# A minibinder for an AsnC family transcriptional regulator

The target was an AsnC family transcriptional regulator from Pseudomonadota.

Target sequence: MQNLSDTERKILSLLQENARQSLTEIAQKIGTSRTNVKTKIDRLYDAGIIKRFTVDLEDTDVRNTGTLKSFFHVHLTEPACETLFDHVKKWEEVKGCWTVSSPTTDMIVMVEAISQEALESARFRISKLPYVDSMHTTFVLREWQHKL

Starting binder: GSGSVTATITEGDDYVSAEIIDAKGNTYDMIYYFDSNESPEEKREAIRYLKRFVRNYVEFLRRRQ

A model of the two together, with the target as the first chain:
């Protein structure tokens, strides 16, 4: 995690407690201006520390949603995990990316797609990235729990 | 057939699984483990869903490849 100022840490803590707080409420609790809070939140957004505001929903059966969720198991010709991550880190469909310990897999990339075409496009685009040797796709058929 | 899309479905006592191999050798898998609380009908529904998913994805791959 990047180095955060005390003010930035306080803002993040308040948002984790109640993301619906106004900028004015946050500013009052911290003892700073609304403008300073906005500037800090914008900076946290730009730095990727705050990705988005979202809601946590009860577990859903993916069979009924039409959304495809999968894990791409990526084998690299060289130890180039950071290079692959740099290529995919801003892709909206990429929901997770890990370096793993496996004889045949160097990275796992989790993708959510709204169609078969979107999923295959993501797989193909990753398969063409530098150092990608081979890929294996595992489909998620049921998600028992998803915590943010 | 090196130019074909193939699929294998395996039904075990407590799971159903599939593997798809496309014309270029890319592999895809899925597995559904049956929950002890699932009724026989729920298990049949899961197997039917997996078979339909496989059929649809194989057809999709064949159209693109």
């Amino acid at each position: 995690m990047q180095n955060l100022s005390d003010t930035e840490r306080k803002i993040l803590s308040l948002l984790q407690e109640n993301a619906r707080q106004s900028l004015t409420e946050i500013a009052q609790k911290i003892g700073t201006s609304r403008t300073n809070v906005k500037t800090k939140i914008d900076r946290l957004y730009d730095a990727g520390i705050i990705k988005r505001f979202t809601v946590d929903l009860e577990d859903t059966d993916v069979r009924n949603t039409g959304t495809l969720k999968s894990f791409f198991h990526v084998h690299l010709t060289e130890p180039a995990c950071e290079t692959l991550f740099d290529h995919v880190k801003k892709w909206e469909e990429v929901k997770g990316c890990w370096t793993v310990s496996s004889p045949t897999t160097d990275m796992i990339v989790m993708v959510e797609a709204i169609s078969q075409e979107a999923l295959e496009s993501a797989r193909f685009r990753i398969s063409k990235l530098p150092y990608v040797d081979s890929m294996h796709t595992t489909f998620v058929l049921r998600e028992w729990q998803h915590k943010l | 057939g090196s130019g074909s899309v193939t699929a294998t479905i395996t039904e075990g006592d407590d799971y159903v699984s599939a593997e798809i191999i496309d014309a270029k050798g890319n592999t895809y898998d899925m597995i559904y483990y049956f929950d002890s609380n699932e009724s026989p009908e729920e298990k049949r529904e899961a197997i039917r869903y997996l078979k339909r998913f496989v059929r649809n994805y194989v057809e999709f791959l064949r159209r693109r490849q």

All structures and binding outcomes here were predicted by computer, and none was measured.

## The binder's third strand and first helix

The first mutant changed methionine 30 to phenylalanine, and the call was a large drop in predicted binding. Met30, on the binder's third strand, had rested against the target's Phe139 and Leu141. With phenylalanine, the complex could no longer be modelled reliably. Both residues are hydrophobic, so the likely problem was shape: a rigid ring cannot bend into a tight space as methionine can.

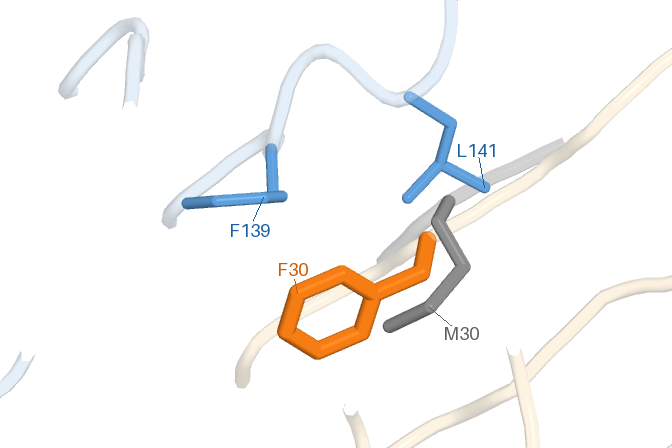
Methionine 30 to phenylalanine near target Phe139 and Leu141, with the old side chain gray, the new one orange and the target's residues blue. Throughout, dashed lines are the polar contacts of just the one model drawn; some don't hold up in repeat predictions, and the text doesn't count them.

Should the binder carry arginine 64 to lysine, the prediction said, its affinity would hold steady. Arg64, at the end of the binder's helix, had lain against the target's Glu120, whereas lysine formed a salt bridge with Glu117. One acidic neighbor apparently served as well as the other, and the starting design remained the current lead.

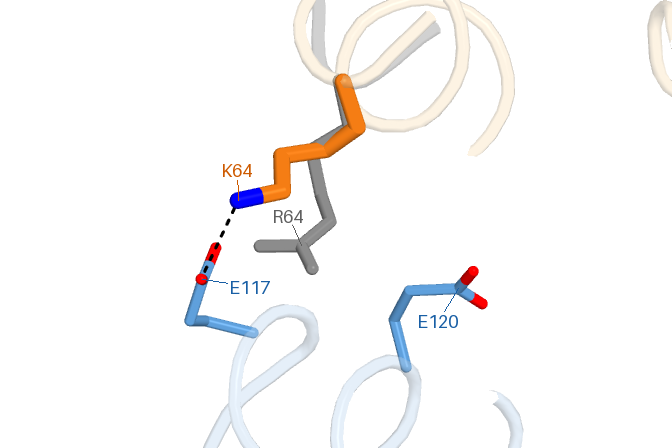
Arginine 64 to lysine, with target Glu117 and Glu120.

Taken together, asparagine 26 to glutamine and tyrosine 28 to phenylalanine appeared to disfavor binding strongly in the model. On the binder's strand, Asn26 had only grazed the target's Arg123 and Met135, while Tyr28 had hydrogen-bonded to Arg123 and leaned on it, Thr137 and Phe139. The mutant found no dependable placement. Losing the tyrosine hydroxyl was a plausible cause, but the two mutations could not be separated.

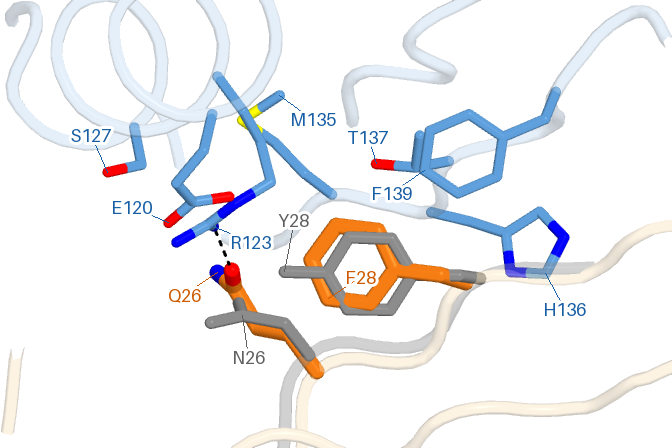
Tyrosine 28 to phenylalanine and asparagine 26 to glutamine, with target residues including Arg123, Met135, Thr137 and Phe139.

With phenylalanine 53 to leucine, predicted binding deteriorated sharply against the current lead. Phe53 had reached from the binder's helix to the target's Leu68 and Phe139, and with leucine the docking became uncertain. A smaller, branched side chain probably could not cover that hydrophobic patch as the flat ring had.

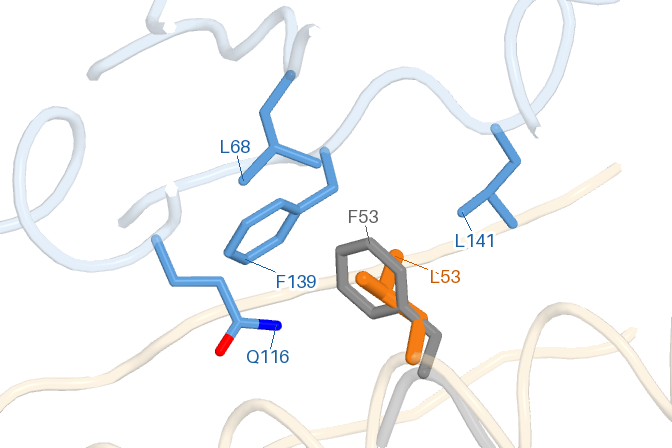
Phenylalanine 53 to leucine, with target Leu68, Gln116, Phe139 and Leu141.

Next came methionine 30 to phenylalanine with tyrosine 57 to asparagine, and the computed outcome was strongly negative. The binder's helical Tyr57 had covered the target's Gln116, Leu119 and Phe139, so both mutations altered neighbors of Phe139. No trustworthy complex emerged. Since Phe30 alone had done as much, this said little about asparagine.

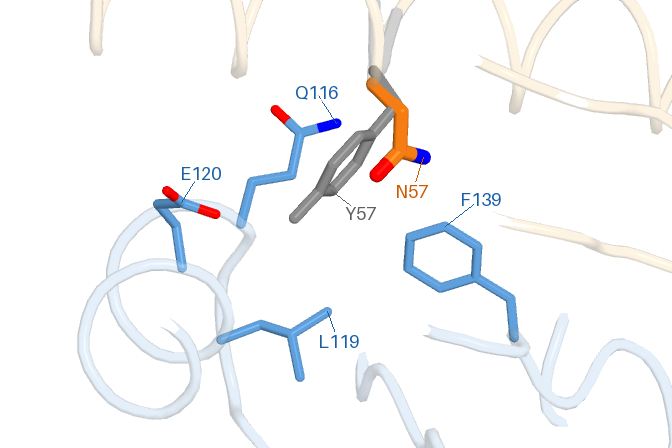
Tyrosine 57 to asparagine, laid onto the earlier design's pose, with target Gln116, Leu119, Glu120 and Phe139.

For alanine 46 to lysine, the call was that predicted binding went down. Ala46, in the binder's helix, had just brushed the target's Arg63, and the mutant could not be placed with confidence. A long, positive side chain beside an arginine may have brought repulsion, crowding or both.

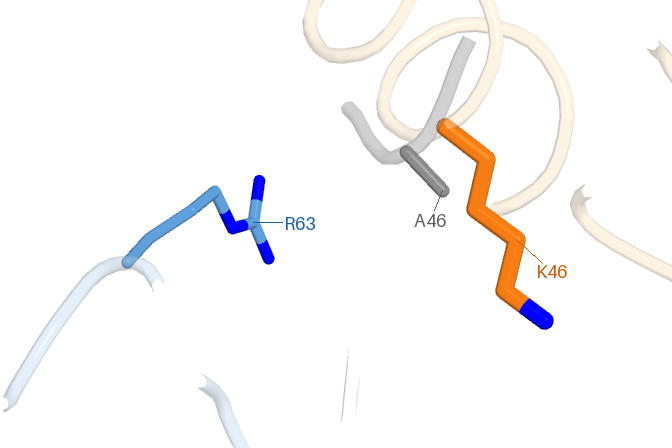
Alanine 46 to lysine, with target Arg63.

## Along the target's strand

Should the binder carry asparagine 26 to glutamine with tyrosine 28 to arginine, its affinity was expected to fall. The pair replaced the binder's light touch on the target's Met135 and its ring against Arg123, Thr137 and Phe139. The model settled on no convincing arrangement, and either mutation might have been responsible.

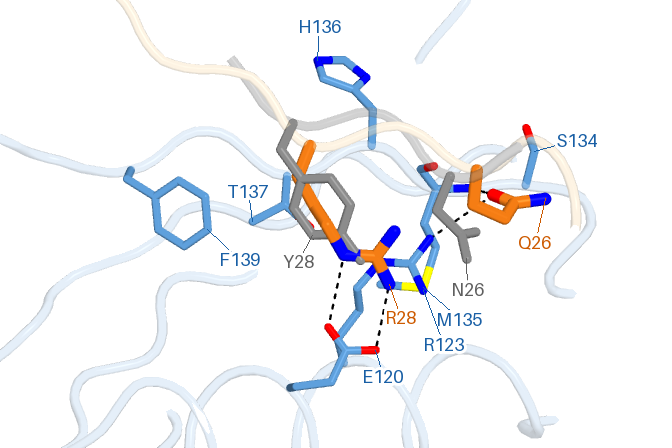
Tyrosine 28 to arginine and asparagine 26 to glutamine, with target residues including Arg123, Met135, Thr137 and Phe139.

Taken on its own, tyrosine 28 to arginine also appeared to disfavor binding in the prediction. The docking was again unreliable, so the glutamine was not needed for the loss. Arginine removed the ring and put a positive charge where tyrosine had hydrogen-bonded to the target's Arg123, presumably a poor match.

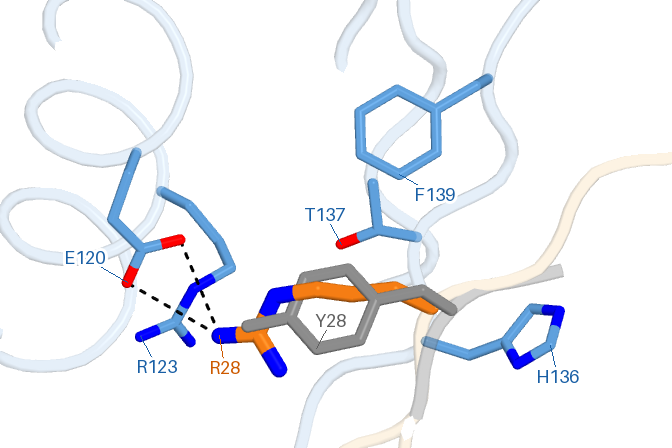
Tyrosine 28 to arginine, with target residues including Arg123, Thr137 and Phe139.

With tyrosine 32 to aspartate and tyrosine 49 to arginine, modelled binding held steady, and the current lead stayed. On the binder's strand, Tyr32 had touched the target's Leu141 and Arg142, hydrogen-bonding to the latter. Aspartate made a salt bridge to Arg142 instead. In the helix, Tyr49 had rested on the target's Arg63, but arginine found no lasting partner. The binder's Asp35 also left the target's Trp144. The new charge pair may have offset these losses.

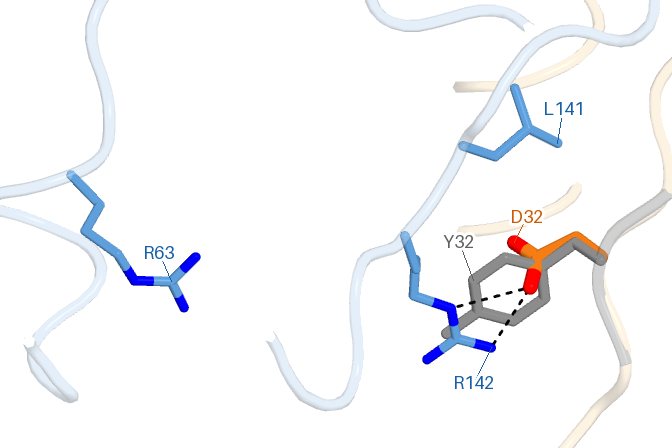
Tyrosine 32 to aspartate, with target Arg63, Leu141 and Arg142.

Asparagine 26 to aspartate with threonine 27 to proline was computed next, and the outcome was positive for binding. Where the binder's Asn26 had hardly made contact, aspartate settled against the target's Ser134 and Met135 and hydrogen-bonded to the Met135 backbone. Proline gave up threonine's hydrogen bonds to the target's His136, but still lay against it and kept the backbone pairing with Thr137.

Elsewhere, the binder's Lys24 gained a hydrogen bond to the backbone of the target's Asp133, its Tyr49 reached Val62, and its Phe53 made a backbone hydrogen bond with Gln116. The binder's Asp29 and Tyr57 let go of the target's Thr138 and Leu119, respectively. Proline may have stiffened the start of the strand while aspartate anchored it, though neither was tested alone. This mutant became the current lead.

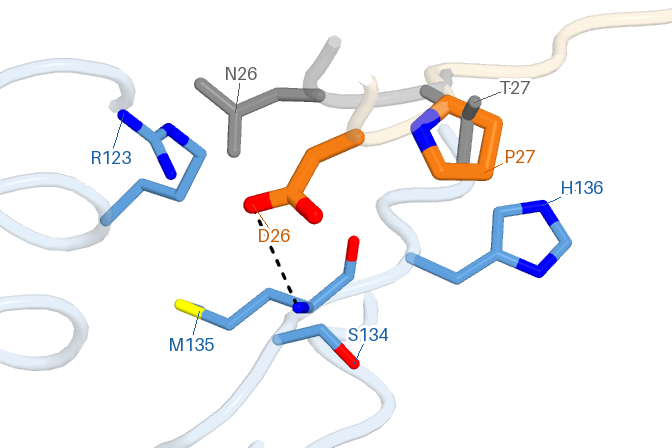
Threonine 27 to proline and asparagine 26 to aspartate, with target Arg123, Ser134, Met135 and His136.

## The helix tip and the surface around Phe139

The call for arginine 64 to leucine was that predicted binding stayed flat. In the current lead, Arg64 had formed a salt bridge with the target's Glu120 and touched Phe124, but also sat near the like-charged Arg123. Leucine only skimmed Glu120, which gained a hydrogen bond from the binder's Tyr28. Attraction and repulsion may have been lost in similar measure, and the arginine was kept.

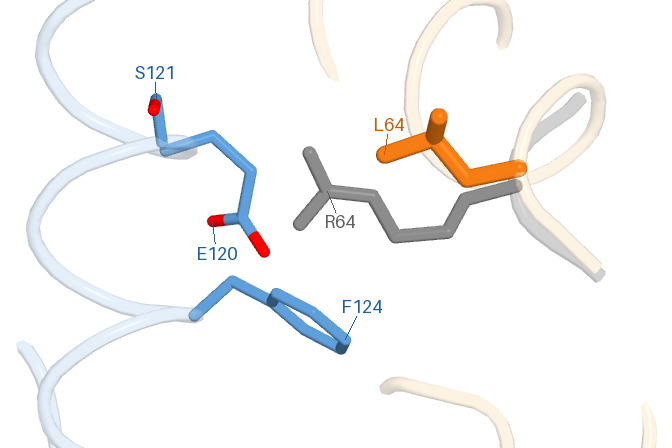
Arginine 64 to leucine, with target Glu120, Ser121 and Phe124.

Should the binder carry aspartate 29 to leucine with phenylalanine 53 to tyrosine, its affinity was predicted to fall steeply. The binder's Asp29 had hydrogen-bonded to the target's His136 and paired through its backbone with Thr137 and Phe139, while Phe53 had nestled against Leu68, Gln116 and Phe139. No credible complex remained. Leucine lacked a polar side chain for the histidine, and tyrosine added a hydroxyl at a largely hydrophobic site. Either could have done the damage.

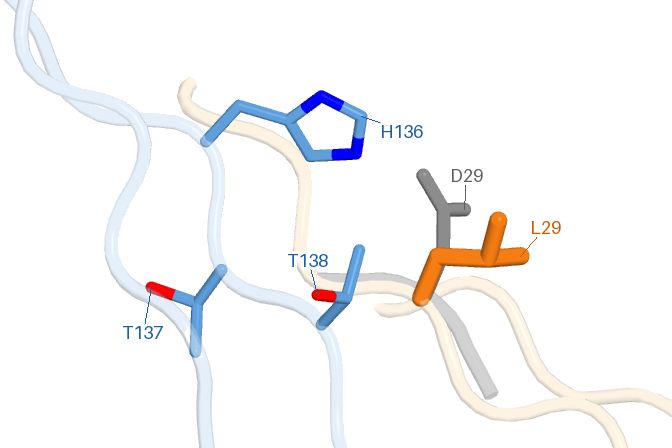
Aspartate 29 to leucine, laid onto the earlier design's pose, with target His136, Thr137 and Thr138.

By itself, methionine 30 to alanine appeared to favor binding in the model. Alanine still touched the target's Phe139 and Leu141, and the binder's Arg64 gained packing against Glu120. Together with the phenylalanine result, this suggested limited room, where a methyl group supplied enough contact and let the partners sit comfortably. Ala30 joined Asp26 and Pro27 in the current lead.

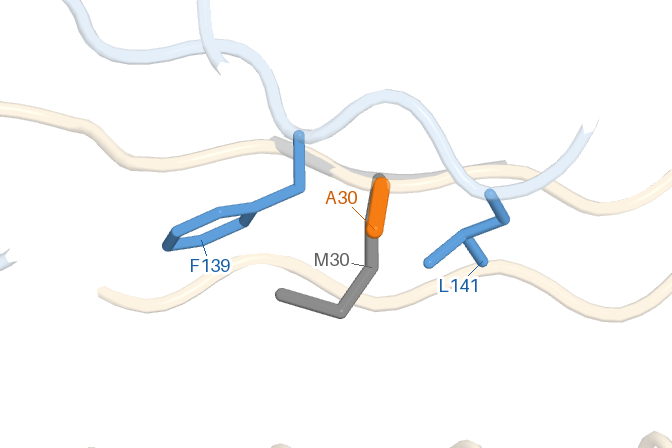
Methionine 30 to alanine, with target Phe139 and Leu141.

With tyrosine 28 to valine, predicted binding deteriorated greatly. Valine still met the target's Arg123, Thr137 and Phe139 but could not hydrogen-bond to Arg123, which engaged the binder's Asp22 and Tyr57 instead. The binder's Glu38 also gained a salt bridge to the target's Arg63. However, the binder's Ala30, Tyr32 and Phe53 lost their packing on the target's Leu141, Arg142 and Leu68, respectively. The new polar links evidently did not compensate, and tyrosine's combination of ring and hydroxyl seemed hard to replace.

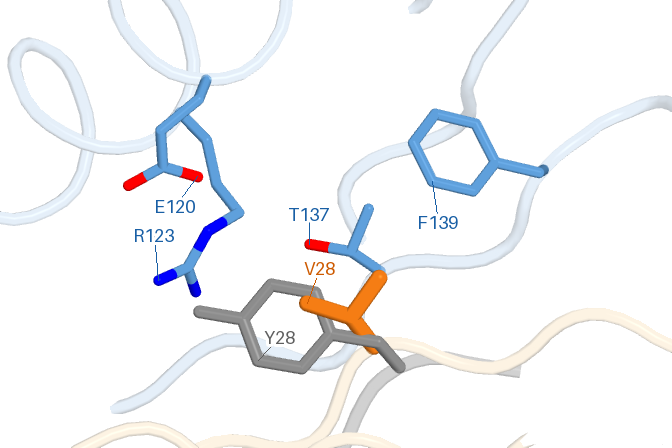
Tyrosine 28 to valine, with target Glu120, Arg123, Thr137 and Phe139.

## The loop before the strand

Computed against the current lead, lysine 24 to glutamine was negative for binding. The binder's Lys24 had hydrogen-bonded to the backbone of the target's Asp133, while glutamine held no stable contact. The binder's Asp26 also left the target's Ser134 and Met135. It and the binder's Asp22 formed salt bridges with the target's Arg123, which put Asp22 near the like-charged Glu120. Lysine's reach and charge had probably helped hold this end in place.

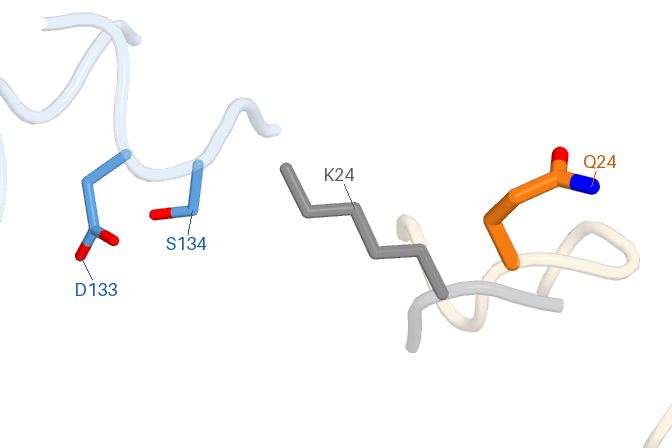
Lysine 24 to glutamine, with target Asp133 and Ser134.

## Where the helices meet

For tyrosine 57 to leucine, the call was a large decline in predicted binding. The binder's Tyr57 had spanned the target's Gln116, Glu120 and Phe139, with a backbone hydrogen bond to Gln116 and another bond to Glu120. Leucine retained only Phe139. The binder's Arg64 lost its hold on Glu120, and its Asp26 lost the bond to the target's Met135, joining Asp22 in salt bridges to Arg123. The site seemed to need tyrosine's length and polar tip as well as its hydrophobic surface.

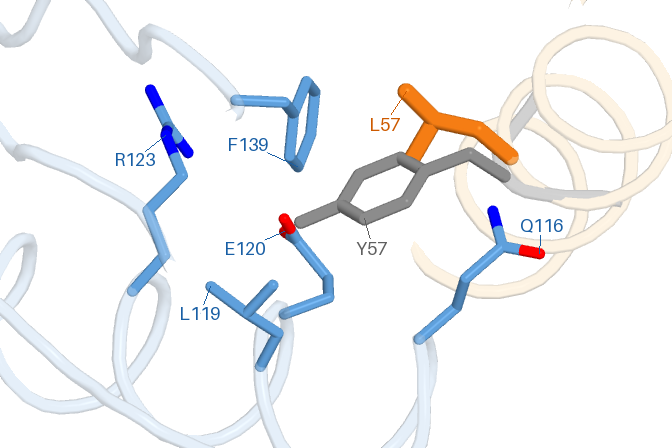
Tyrosine 57 to leucine, with target Gln116, Leu119, Glu120, Arg123 and Phe139.

Should the binder carry leucine 61 to tyrosine, its affinity was expected to drop sharply. The binder's Leu61 had lain against the target's Glu120, and with tyrosine the binding mode became doubtful. The larger ring may have crowded the meeting of the two helices.

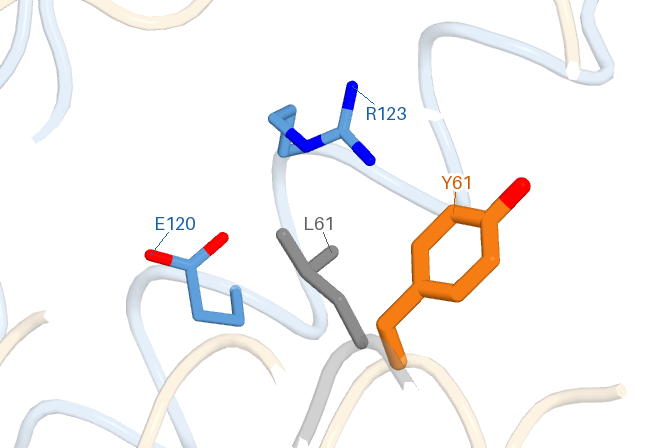
Leucine 61 to tyrosine, with target Glu120 and Arg123.

Taken alone, phenylalanine 60 to leucine appeared to favor binding in the prediction. Both side chains rested on the target's Gln116 and Glu117, so the contacts did not explain the gain. Leucine may simply have fitted that polar surface more easily, and it favors helices. The mutation was carried into the current lead.

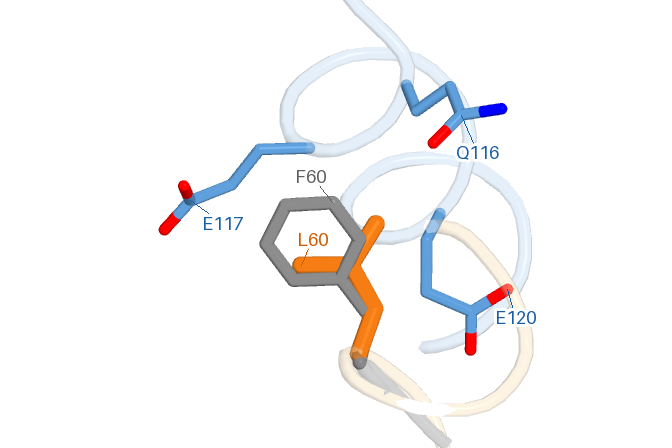
Phenylalanine 60 to leucine, with target Gln116, Glu117 and Glu120.

With phenylalanine 53 to histidine and leucine 60 to isoleucine, modelled binding deteriorated. Histidine kept the contacts with the target's Gln116 and Phe139 and added a hydrogen bond to Gln116, but lost Leu68. Isoleucine kept the target's Gln116 and Glu117 and added Glu120. The binder's Arg63 gained a salt bridge to Glu117, while its Tyr57 lost the backbone bond to Gln116. Poorer hydrophobic coverage or isoleucine's weaker helix preference could have been responsible, and neither mutation was kept.

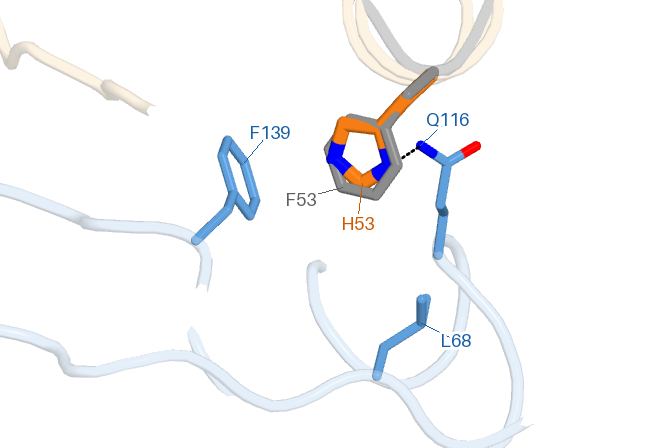
Phenylalanine 53 to histidine, with target Leu68, Gln116 and Phe139.

## The whole interface

The best design carried asparagine 26 to aspartate, threonine 27 to proline, methionine 30 to alanine and phenylalanine 60 to leucine. Its interface was modelled with confidence, and its predicted binding was far better than the starting design's.

Final binder: GSGSVTATITEGDDYVSAEIIDAKGDPYDAIYYFDSNESPEEKREAIRYLKRFVRNYVELLRRRQ

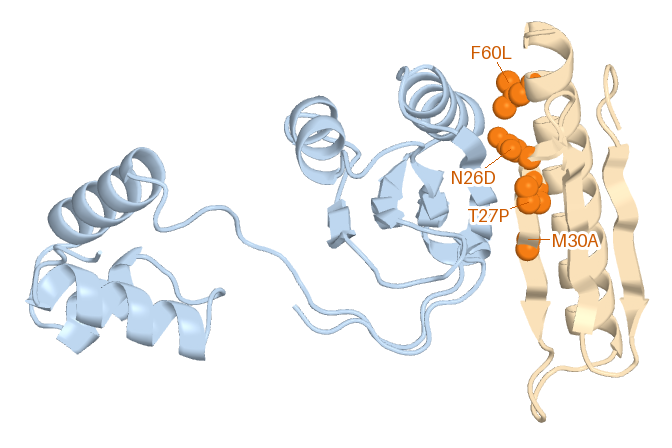
The whole final complex, with the target pale blue, the binder pale orange and the side chains that differ from the start as orange spheres.

What did this target want? The predictions favored a binder strand paired with the target's Thr137 and Phe139 through the backbones of Pro27 and Asp29. Ahead of it, they favored the binder's Lys24 and Asp26, bonded to the target's backbone at Asp133 and Met135, although Asp26 and Pro27 were supported only as a pair.

Around the target's Phe139, they favored three aromatic binder residues: Tyr28 bonded to Arg123, Phe53 reaching Leu68, and Tyr57 bonded to Glu120. They preferred a small side chain at binder position 30 and leucine at 60 and 61. Position 64 tolerated substitution, as did 32 and 49 when changed together.

The predictions argued against bulky rings at binder positions 30 and 61, aliphatic replacements for the three central aromatics, and positive charge at 28 or 46, beside the target's arginines. New salt bridges did not rescue mutants that had lost central packing.